Scientist: This site sets a mixed chemical problem. Its middle is greasy, built from alanine, valine, leucine and phenylalanine side chains, while arginine, lysine and aspartate sit around it. A binder has to cover the oily part without leaving those charges unanswered. The target is a DUF302 domain-containing protein from Sulfobacillus benefaciens, and the binder is a 78-residue minibinder made of three helices.
Target: MRGRGCKGMDKPFVVYEVPANPDIAVDQLTSVITSRKLVQYLVVNHRRDMTDNGVVDPPWAYTVIFGNPGAGAKFMATSPRVVSDLPVRIGIHGDAHRSVLVYHRMEHLLGLHDERLLVAGKAVDQLVEDLCQTVGGQVLEDELQ
Starting binder: PTPMEPFVSRQLRDAFREALDELRELRRRGASRAAQREVVQETIDDVKAFFMGVLGEDVSDAEVLAMFQDFVREEAAR

Computed backbone of the complex, before any changes:
């Protein structure tokens, strides 16, 4: 919670690996999100949507969009333009054996809008880290390009 | 307890332990009361940001201080 440095400012994305295919990973992630009484706003099924629009061999991928409306309201009260970068989004992509979970650090992203949001953004990142670890994720230190 | 409560409890305990360790080090070094008050206020501000950003809740300085004092009392009893 209380940090010594802004480690996330030089690594804007966080990447986890889960030893499960994306259909399983998304079910696990959404189950944890709803069990924590967070609001799941939308799950974009990219493979389904791309297939429905004629894409051959589309990527196996999801975008999960979720958050806490009360927290969102407070962020937007501080800086209305953060609406372009909320709610939190986790991307999932992978194959039959593993998934990669990726998200933009909220400390970094919200801090670009307003430095008063750096600490609260870091708190959101701690929550997202806990969600990713709860579904069996292991952080990938080298995926920040 | 709900699945969120263990996460919240762990984050609060970690923050308060870090603050307590820092206060003990400051006292060992003979640091000013102002320096010690700054650590406490920074901890309060960080916990308030946590409640706001994670739970969407406002908590007062007094509420956080009471939580911290409870933590310190519990740690002293161990």
């Amino acid at each position: 919670m209380r940090g010594r440095g802004c480690k996330g400012m030089d690594k804007p994305f966080v990447v986890y690996e889960v030893p499960a295919n994306p259909d399983i990973a998304v079910d696990q992630l959404t189950s944890v999100i709803t069990s924590r009484k967070l609001v799941q706003y939308l799950v974009v099924n990219h493979r389904r949507d791309m297939t429905d629009n004629g894409v051959v061999d589309p990527p196996w991928a999801y975008t999960v969009i979720f958050g806490n409306p009360g927290a969102g309201a407070k962020f937007m009260a501080t800086s209305p333009r953060v609406v372009s970068d909320l709610p939190v989004r986790i991307g999932i992509h992978g194959d039959a054996h593993r998934s990669v979970l990726v998200y933009h650090r909220m400390e970094h992203l919200l801090g670009l809008h307003d430095e008063r949001l750096l600490v609260a953004g870091k708190a959101v990142d701690q929550l997202v880290e806990d969600l990713c670890q709860t579904v069996g994720g292991q952080v990938l230190e080298d995926e920040l390009q | 307890p709900t699945p969120m409560e263990p996460f919240v409890s762990r984050q609060l305990r970690d923050a308060f332990r870090e603050a307590l360790d820092e206060l003990r080090e400051l006292r060992r070094r003979g640091a000013s009361r102002a320096a010690q008050r700054e650590v406490v206020q920074e901890t309060i501000d960080d916990v308030k940001a946590f409640f706001m950003g994670v739970l969407g809740e406002d908590v007062s300085d007094a509420e956080v201080l009471a939580m911290f004092q409870d933590f310190v009392r519990e740690e002293a009893a161990r």
Which residues matter on each side?

Colleague: On the target, A71, F75, V119, A120, A123, V124, L127 and L38 form the greasy surface, with R36, K74 and D130 as the charges nearby. In the starting model, binder helix 1 brings M4, F7 and R10 to this surface, and helix 2 brings A49, F50, M52, V54 and L55. Every structure and every outcome we discuss is a model's prediction; no experiment has checked any of them.

Scientist: Take the variant with E42I and V54N, both on helix 2 of the binder. E42 forms a salt bridge with target R2, and V54 packs against target A123 and L127. How does it compare with the start?

Colleague: It is expected to be a much weaker binder, so the start remains the current lead. The model finds no placement it trusts, so the new contacts can't be read. A likely reason is polarity: I42 can't pair with the charge on R2, and N54 sets a polar amide against greasy A123 and L127. The two mutations come together, so the blame can't be divided.

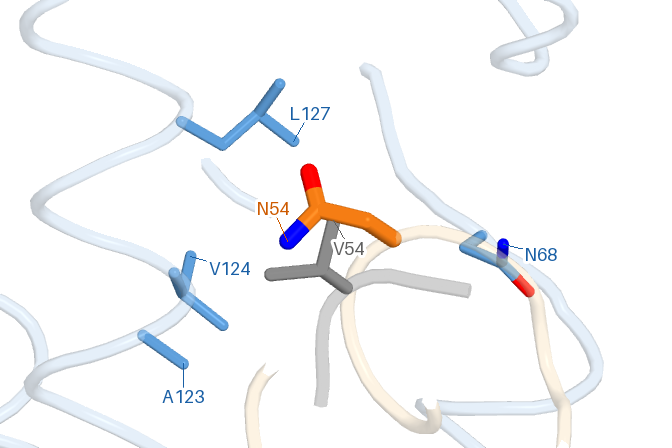
V54N in close-up, with the old side chain in gray, the new one in orange and target residues N68, A123, V124 and L127 in blue. The close-ups each come from a single predicted structure, whose polar contacts are dashed; the text counts only contacts that most of the models share.

Scientist: Next, Q11V on helix 1 with G53A on helix 2. Q11 only grazes target Q126, and G53 lies lightly against A71, F75, A120 and V124.

Colleague: Predicted affinity is higher, and this variant becomes the current lead. V11 still only grazes Q126, but A53 now packs firmly on F75 and A120. Glycine has no side chain, so the added methyl probably gives this greasy patch something to rest against. There is a cost nearby, as M52 loses its packing on F75. Q11V may contribute too, though its contact hardly changes.

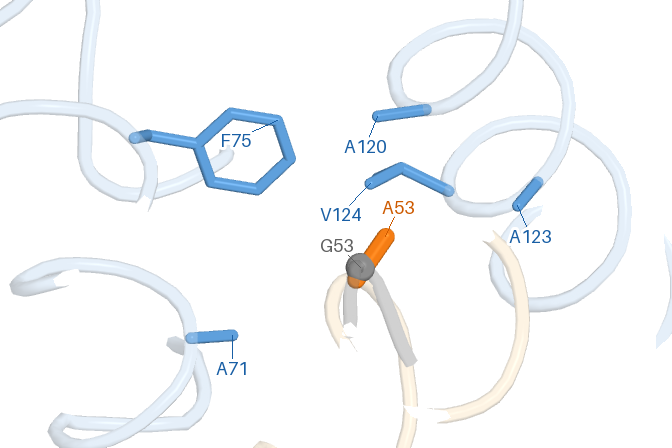
G53A beside target residues A71, F75, A120, A123 and V124.

Scientist: Now D14Q on helix 1 and V39F on helix 2. Neither original residue has a steady contact with the target. What does the larger aromatic ring do at 39?

Colleague: This variant is expected to be a weaker binder, and the lead keeps D14 and V39. F39 reaches only far enough to brush target R2, and Q14 still touches nothing steadily. The contacts don't account for the drop, and they don't show which mutation causes it.

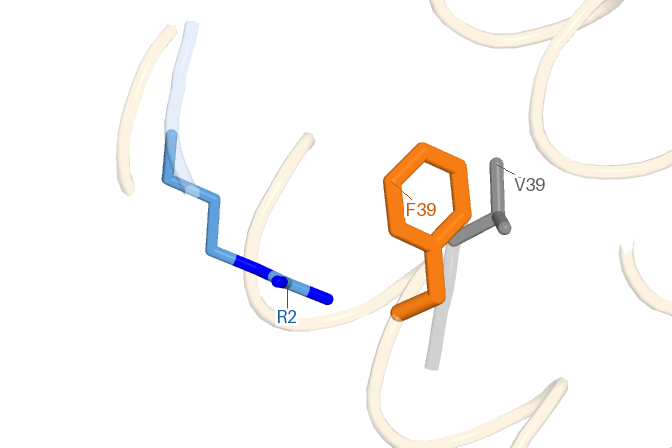
V39F in close-up, with target residue R2.

Scientist: V39F also appears with A77R, which is near the end of helix 3. A77 has no steady contact either. Does F39 fare differently in this pairing?

Colleague: Predicted affinity falls sharply, so the current lead is unchanged. Here F39 has no steady contact at all, and neither does R77. Both variants carrying V39F are predicted to lose affinity, which makes the mutation suspect, but each has a partner. Nothing at the interface explains the size of this loss.

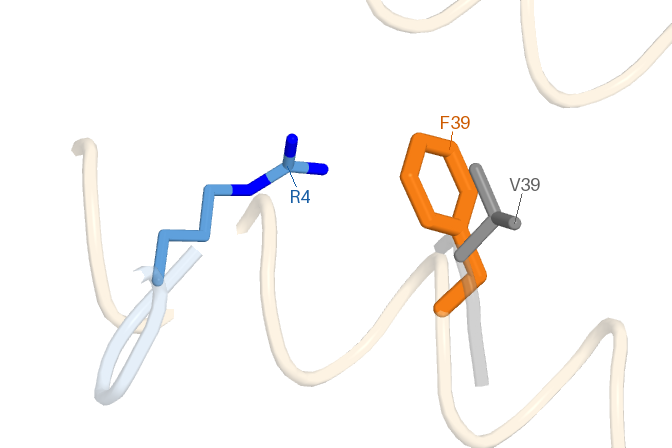
V39F in the variant that also carries A77R, with target residue R4.

Scientist: Consider M52G on helix 2, S60T in the loop after it and A76R on helix 3. Only M52 has a firm contact, packing along target K74.

Colleague: Predicted affinity is about the same, and the lead stays as it is. G52 has no side chain to lay along K74, so only a light touch on K74 and A71 remains. T60 and R76 make no steady contact, just like the residues they replace. The M52 contact may therefore count for little, although a small gain from either partner could be hiding a loss.

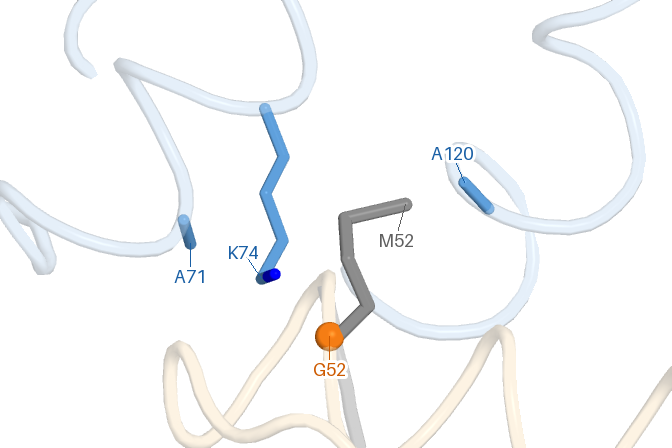
M52G beside target residues A71, K74 and A120.

Scientist: The next variant combines P3S, in the loop before helix 1, with S9A on helix 1. P3 grazes target R36, and S9 touches nothing steadily.

Colleague: It is expected to be a stronger binder, and both mutations go into the current lead. The visible change is small: S3 lightly touches S35 as well as R36, and A9 stays clear of the target. That is too little to explain the gain, which can't be assigned to either mutation.

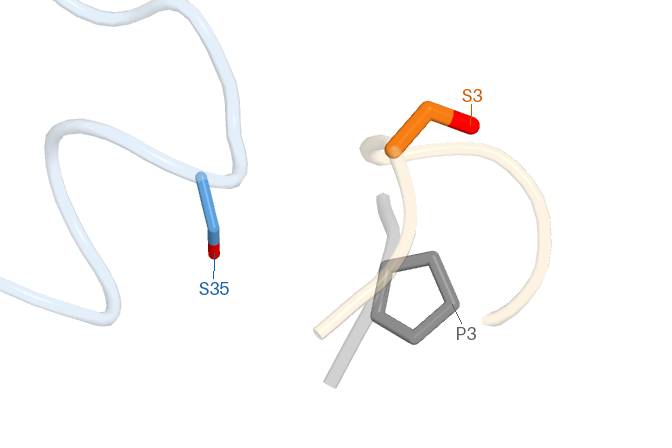
P3S in close-up, with target residue S35.

Scientist: What about R10D on helix 1 with F50W on helix 2? R10 forms a salt bridge with target D130, and F50 packs on A123.

Colleague: Predicted affinity is far lower, so the lead keeps R10 and F50. The model has no trustworthy placement for this variant, which leaves its contacts unknown. The clearest suspect is charge, since D10 would put a negative group where R10 had been pairing with negative D130. W50 is still greasy and aromatic but larger, and its share of the loss is unclear.

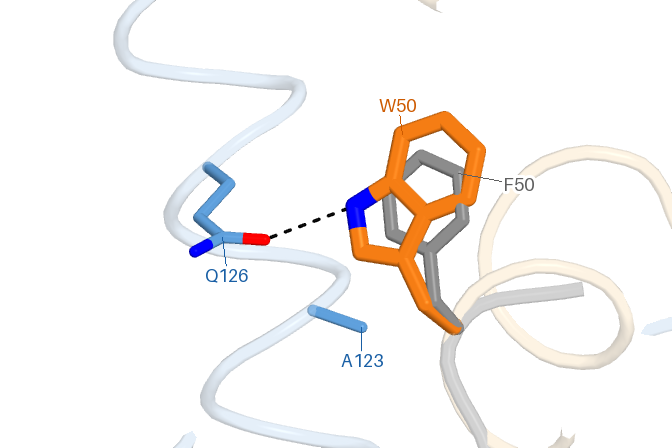
F50W beside target residues A123 and Q126.

Scientist: Here is a variant that changes three residues of the lead at once: S3P, V11Q and A53G. Each restores the starting residue. What happens to the contacts?

Colleague: The variant is expected to be a weaker binder, and the lead holds. Oddly, several contacts grow. P3 packs on S35 and R36, Q11 packs on Q126, and M52 regains F75 and A120, while A49 packs on A120. Against that, G53 only grazes the patch where A53 packs on F75 and A120. Losing that methyl may matter, but the contact list as a whole doesn't explain the drop. More contacts need not mean higher predicted affinity.

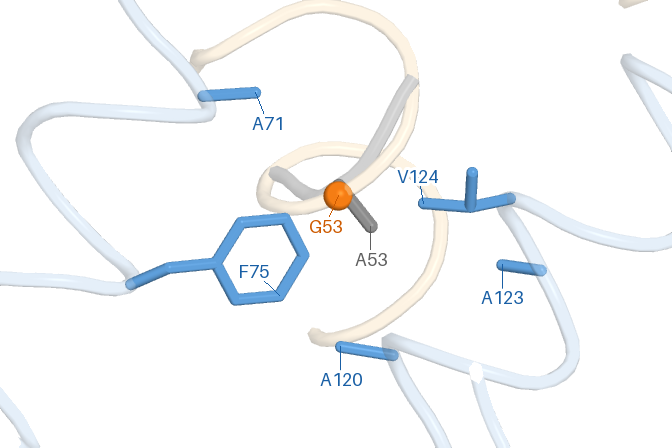
A53G beside target residues A71, F75, A120, A123 and V124.

Scientist: Back to positions 10 and 50, now with R10N and F50Q. Asparagine is neutral, and glutamine is polar where phenylalanine is greasy.

Colleague: Predicted affinity drops by a large margin, and the lead is not replaced. Again the model settles on no reliable placement. N10 has no charge to pair with D130, and Q50 would offer a polar group to the methyl of A123. Either could plausibly hurt, and this variant doesn't separate them.

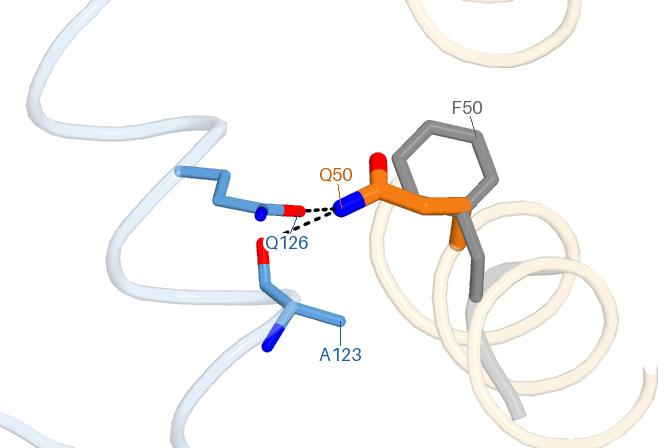
F50Q beside target residues A123 and Q126.

Scientist: Now three contact residues change together: M4E and F7L on helix 1, and M52E on helix 2. M4 packs on R36, L38 and L127. F7 packs on Q126, L127 and D130, and M52 on K74.

Colleague: This is expected to be a much weaker binder, so the lead carries on unchanged. There is no dependable modelled placement to compare. The likeliest problem is E4, which would bring a charge to greasy L38 and L127, even though R36 is close by. E52 might have suited positive K74, but any such benefit doesn't rescue the variant.

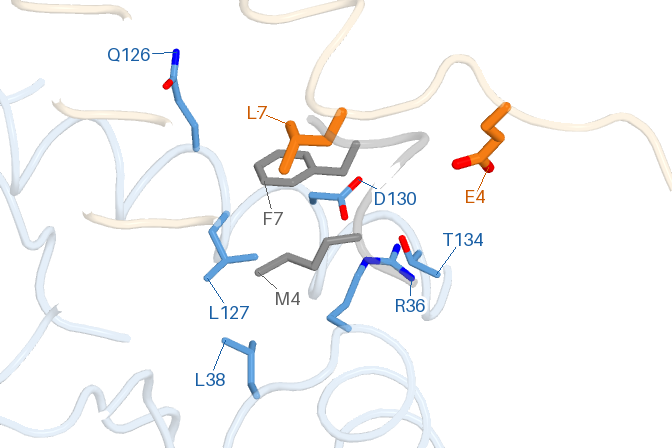
M4E and F7L, with target residues R36, L38, Q126, L127, D130 and T134.

Scientist: Try S3E in the first loop with R10L on helix 1. S3 lightly touches S35 and R36, and R10 still holds its salt bridge to D130.

Colleague: Predicted affinity falls steeply, and the lead keeps S3 and R10. E3 does gain something, a hydrogen bond from its backbone to R36. L10, though, has no steady contact with the target. The probable reason is that uncharged leucine leaves D130 without its partner, though S3E could also play a part.

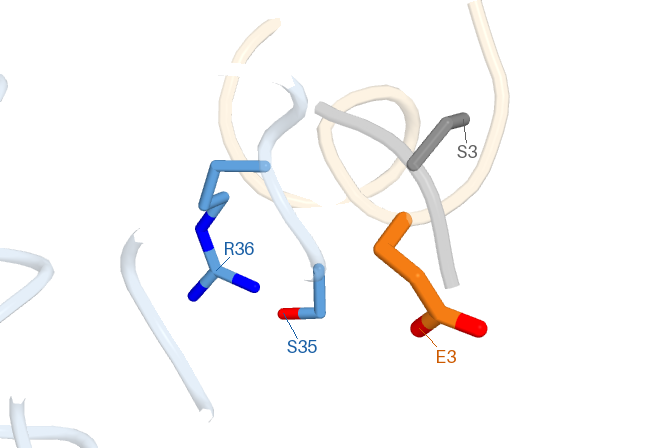
S3E beside target residues S35 and R36.

Scientist: The next variant has M4K on helix 1, L55K at the end of helix 2 and E57Q in the loop that follows. L55 hydrogen-bonds to target N68 through its backbone, and E57 grazes K74.

Colleague: It is expected to bind far more weakly, so the lead stands. The whole binder shifts on the target. K4 loses R36, L38 and L127, K55 only brushes N68, and Q57 has no steady contact. F50 also loses A123, while A53 trades F75 and A120 for A123 and V124. A charged lysine is a poor match for the greasy surface under M4, and it would also sit near positive R36. With three mutations, that remains an inference.

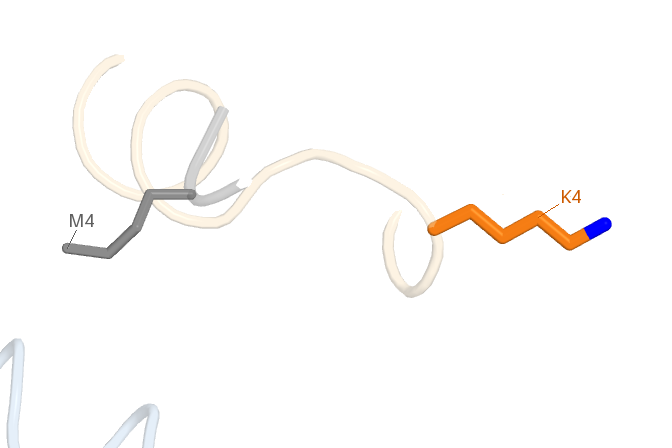
M4K, with the old binder laid onto the new pose; no target residue is close enough to be drawn.

Scientist: Then T2D in the first loop, R33E on helix 2 and Q69R on helix 3. T2 grazes S35 and R36, while R33 and Q69 have no steady contact.

Colleague: Predicted affinity rises, and this variant is the new lead. D2 forms a salt bridge with R36 and packs on it, and it hydrogen-bonds to S35 through both its side chain and its backbone. A negative side chain facing a positive arginine is a natural fit. E33 and R69 still make no steady contact, but they arrive with T2D, so their effects aren't excluded.

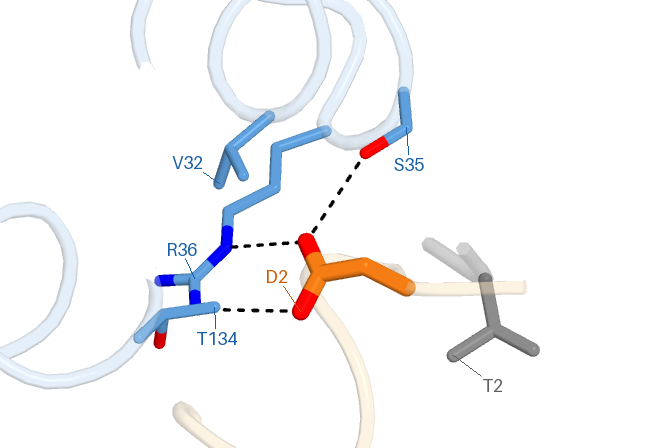
T2D beside target residues V32, S35, R36 and T134.

Scientist: With D2 in place, consider S3D and M4W. This puts a second acid beside D2 and a large aromatic ring at position 4.

Colleague: Predicted affinity is much lower, and the lead remains as it was. W4 looks good on its own: it keeps R36, L38 and L127 and adds a side-chain hydrogen bond to the backbone of R36. D3 only grazes S35 and R36. The visible damage is at D2, which loses its salt bridge and packing with R36 and its side-chain hydrogen bond to S35. Tryptophan's extra bulk may disturb D2, but S3D could equally be responsible.

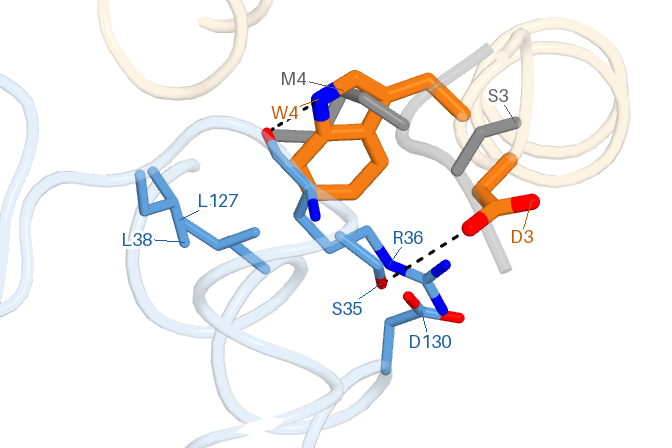
M4W and S3D, with target residues S35, R36, L38, L127 and D130.

Scientist: What follows from F7L on helix 1 with A49S on helix 2? A49 packs on target V119.

Colleague: The variant is expected to be a far weaker binder, and the lead keeps F7 and A49. L7 still packs on L127 and D130 but lets go of Q126, perhaps because leucine is smaller than phenylalanine. S49 only grazes V119 and A123. V11 picks up packing on Q126, yet D2 again loses its salt bridge to R36 and its side-chain bond to S35. The two mutations can't be told apart here.

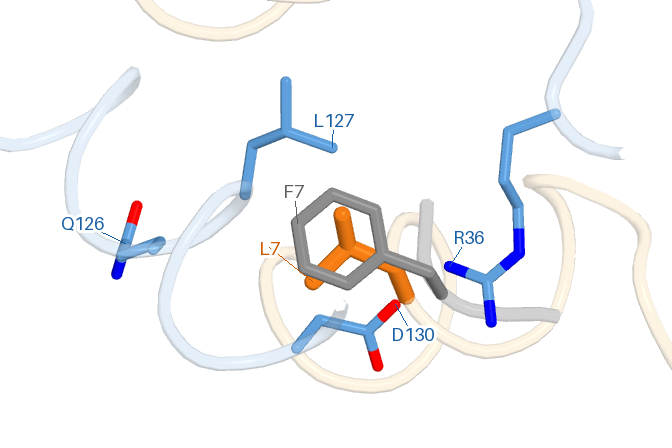
F7L beside target residues R36, Q126, L127 and D130.

Scientist: Position 4 again, this time M4Q with L55M. Glutamine is close to methionine in size but polar.

Colleague: Predicted affinity falls a long way, so nothing is carried forward. Q4 hydrogen-bonds to the backbone of R36 and still packs on that residue, but it loses L38 and L127. That fits a polar side chain facing a greasy surface. M55 only brushes N68, F50 loses A123, and D2 loses part of its hold on S35 and R36. L55M may share the blame.

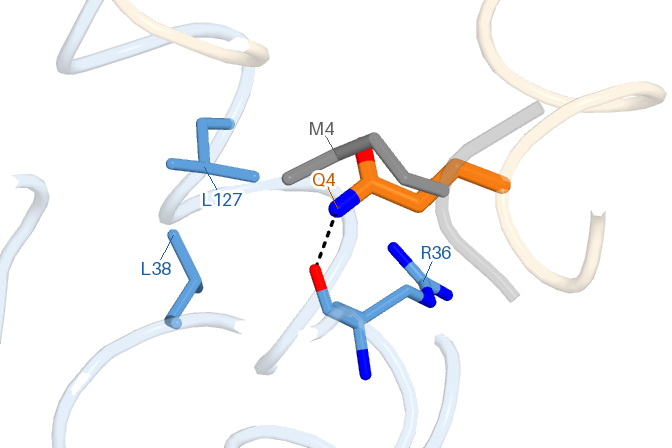
M4Q beside target residues R36, L38 and L127.

Scientist: And M4L with E57M? Leucine stays greasy, and E57 only grazes K74.

Colleague: This one, too, is expected to be a much weaker binder, and the lead is untouched. L4 keeps R36 but loses L38 and L127, so greasiness alone doesn't seem to be enough. Leucine's different shape may be the reason. D2 also loses its hydrogen bonds to S35 and its packing on R36. M57 still only grazes K74, though its effect isn't isolated.

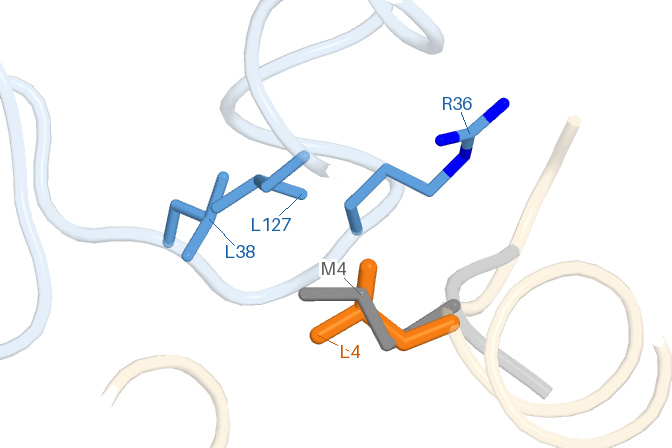
M4L beside target residues R36, L38 and L127.

Scientist: Consider R10M on helix 1 with G56I in the loop after helix 2. G56 lies lightly against N68, G70, A71 and K74.

Colleague: Predicted affinity is far lower, and the lead keeps R10 and G56. The model offers no placement worth reading. M10 is about as long as arginine but has no charge for D130, and I56 puts a bulky side chain where glycine has none. Both are plausible faults, and they can't be separated.

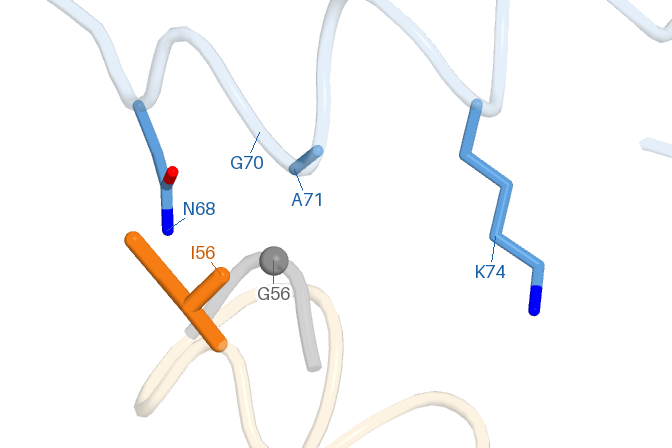
G56I beside target residues N68, G70, A71 and K74.

Scientist: Which design is the overall best, then?

Colleague: The lead that gained T2D, R33E and Q69R. It also carries Q11V, G53A, P3S and S9A, and it is expected to be a far stronger binder than the start.
Best design: PDSMEPFVARVLRDAFREALDELRELRRRGASEAAQREVVQETIDDVKAFFMAVLGEDVSDAEVLAMFRDFVREEAAR

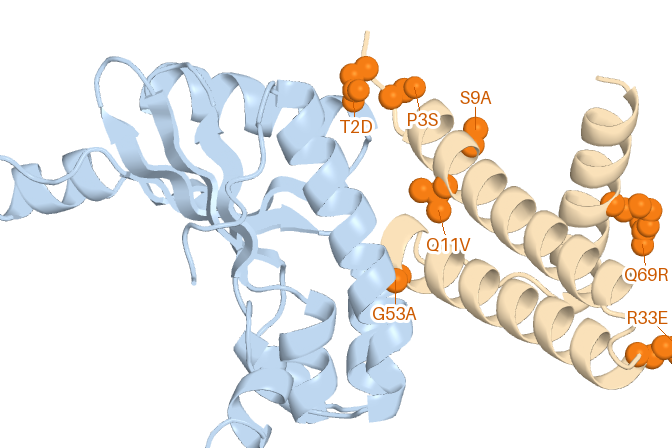
The whole complex, with the target in pale blue, the binder in pale orange and the side chains that differ from the start shown as orange spheres.

Scientist: What does this target want from a binder?

Colleague: The predictions favor a greasy core with matched charges around it. At position 4 they favor methionine, over L38 and L127: E, K, Q, W and L all come out far worse, though always with other mutations. At 7 they favor phenylalanine, since both variants with leucine fall. Position 10 wants a positive charge for D130, as D, N, L and M all accompany large losses. In the first loop, an acid at position 2 suits R36 and S35.

On helix 2, the small A53 suits F75 and A120, and greasy F50 and V54 suit the surface around A123. A49 and L55 also look worth keeping, with less certainty because their changes always come in company. M52 seems more tolerant, at least of glycine. D58 pairs with K74 in the best model, but no variant tests it.

What to avoid is polar or charged groups over the greasy patch, loss of the positive charge facing D130, and, more tentatively, bulk at G56 or V39. It also pays to check D2 whenever a neighbor changes, because its contacts are easily lost in these models.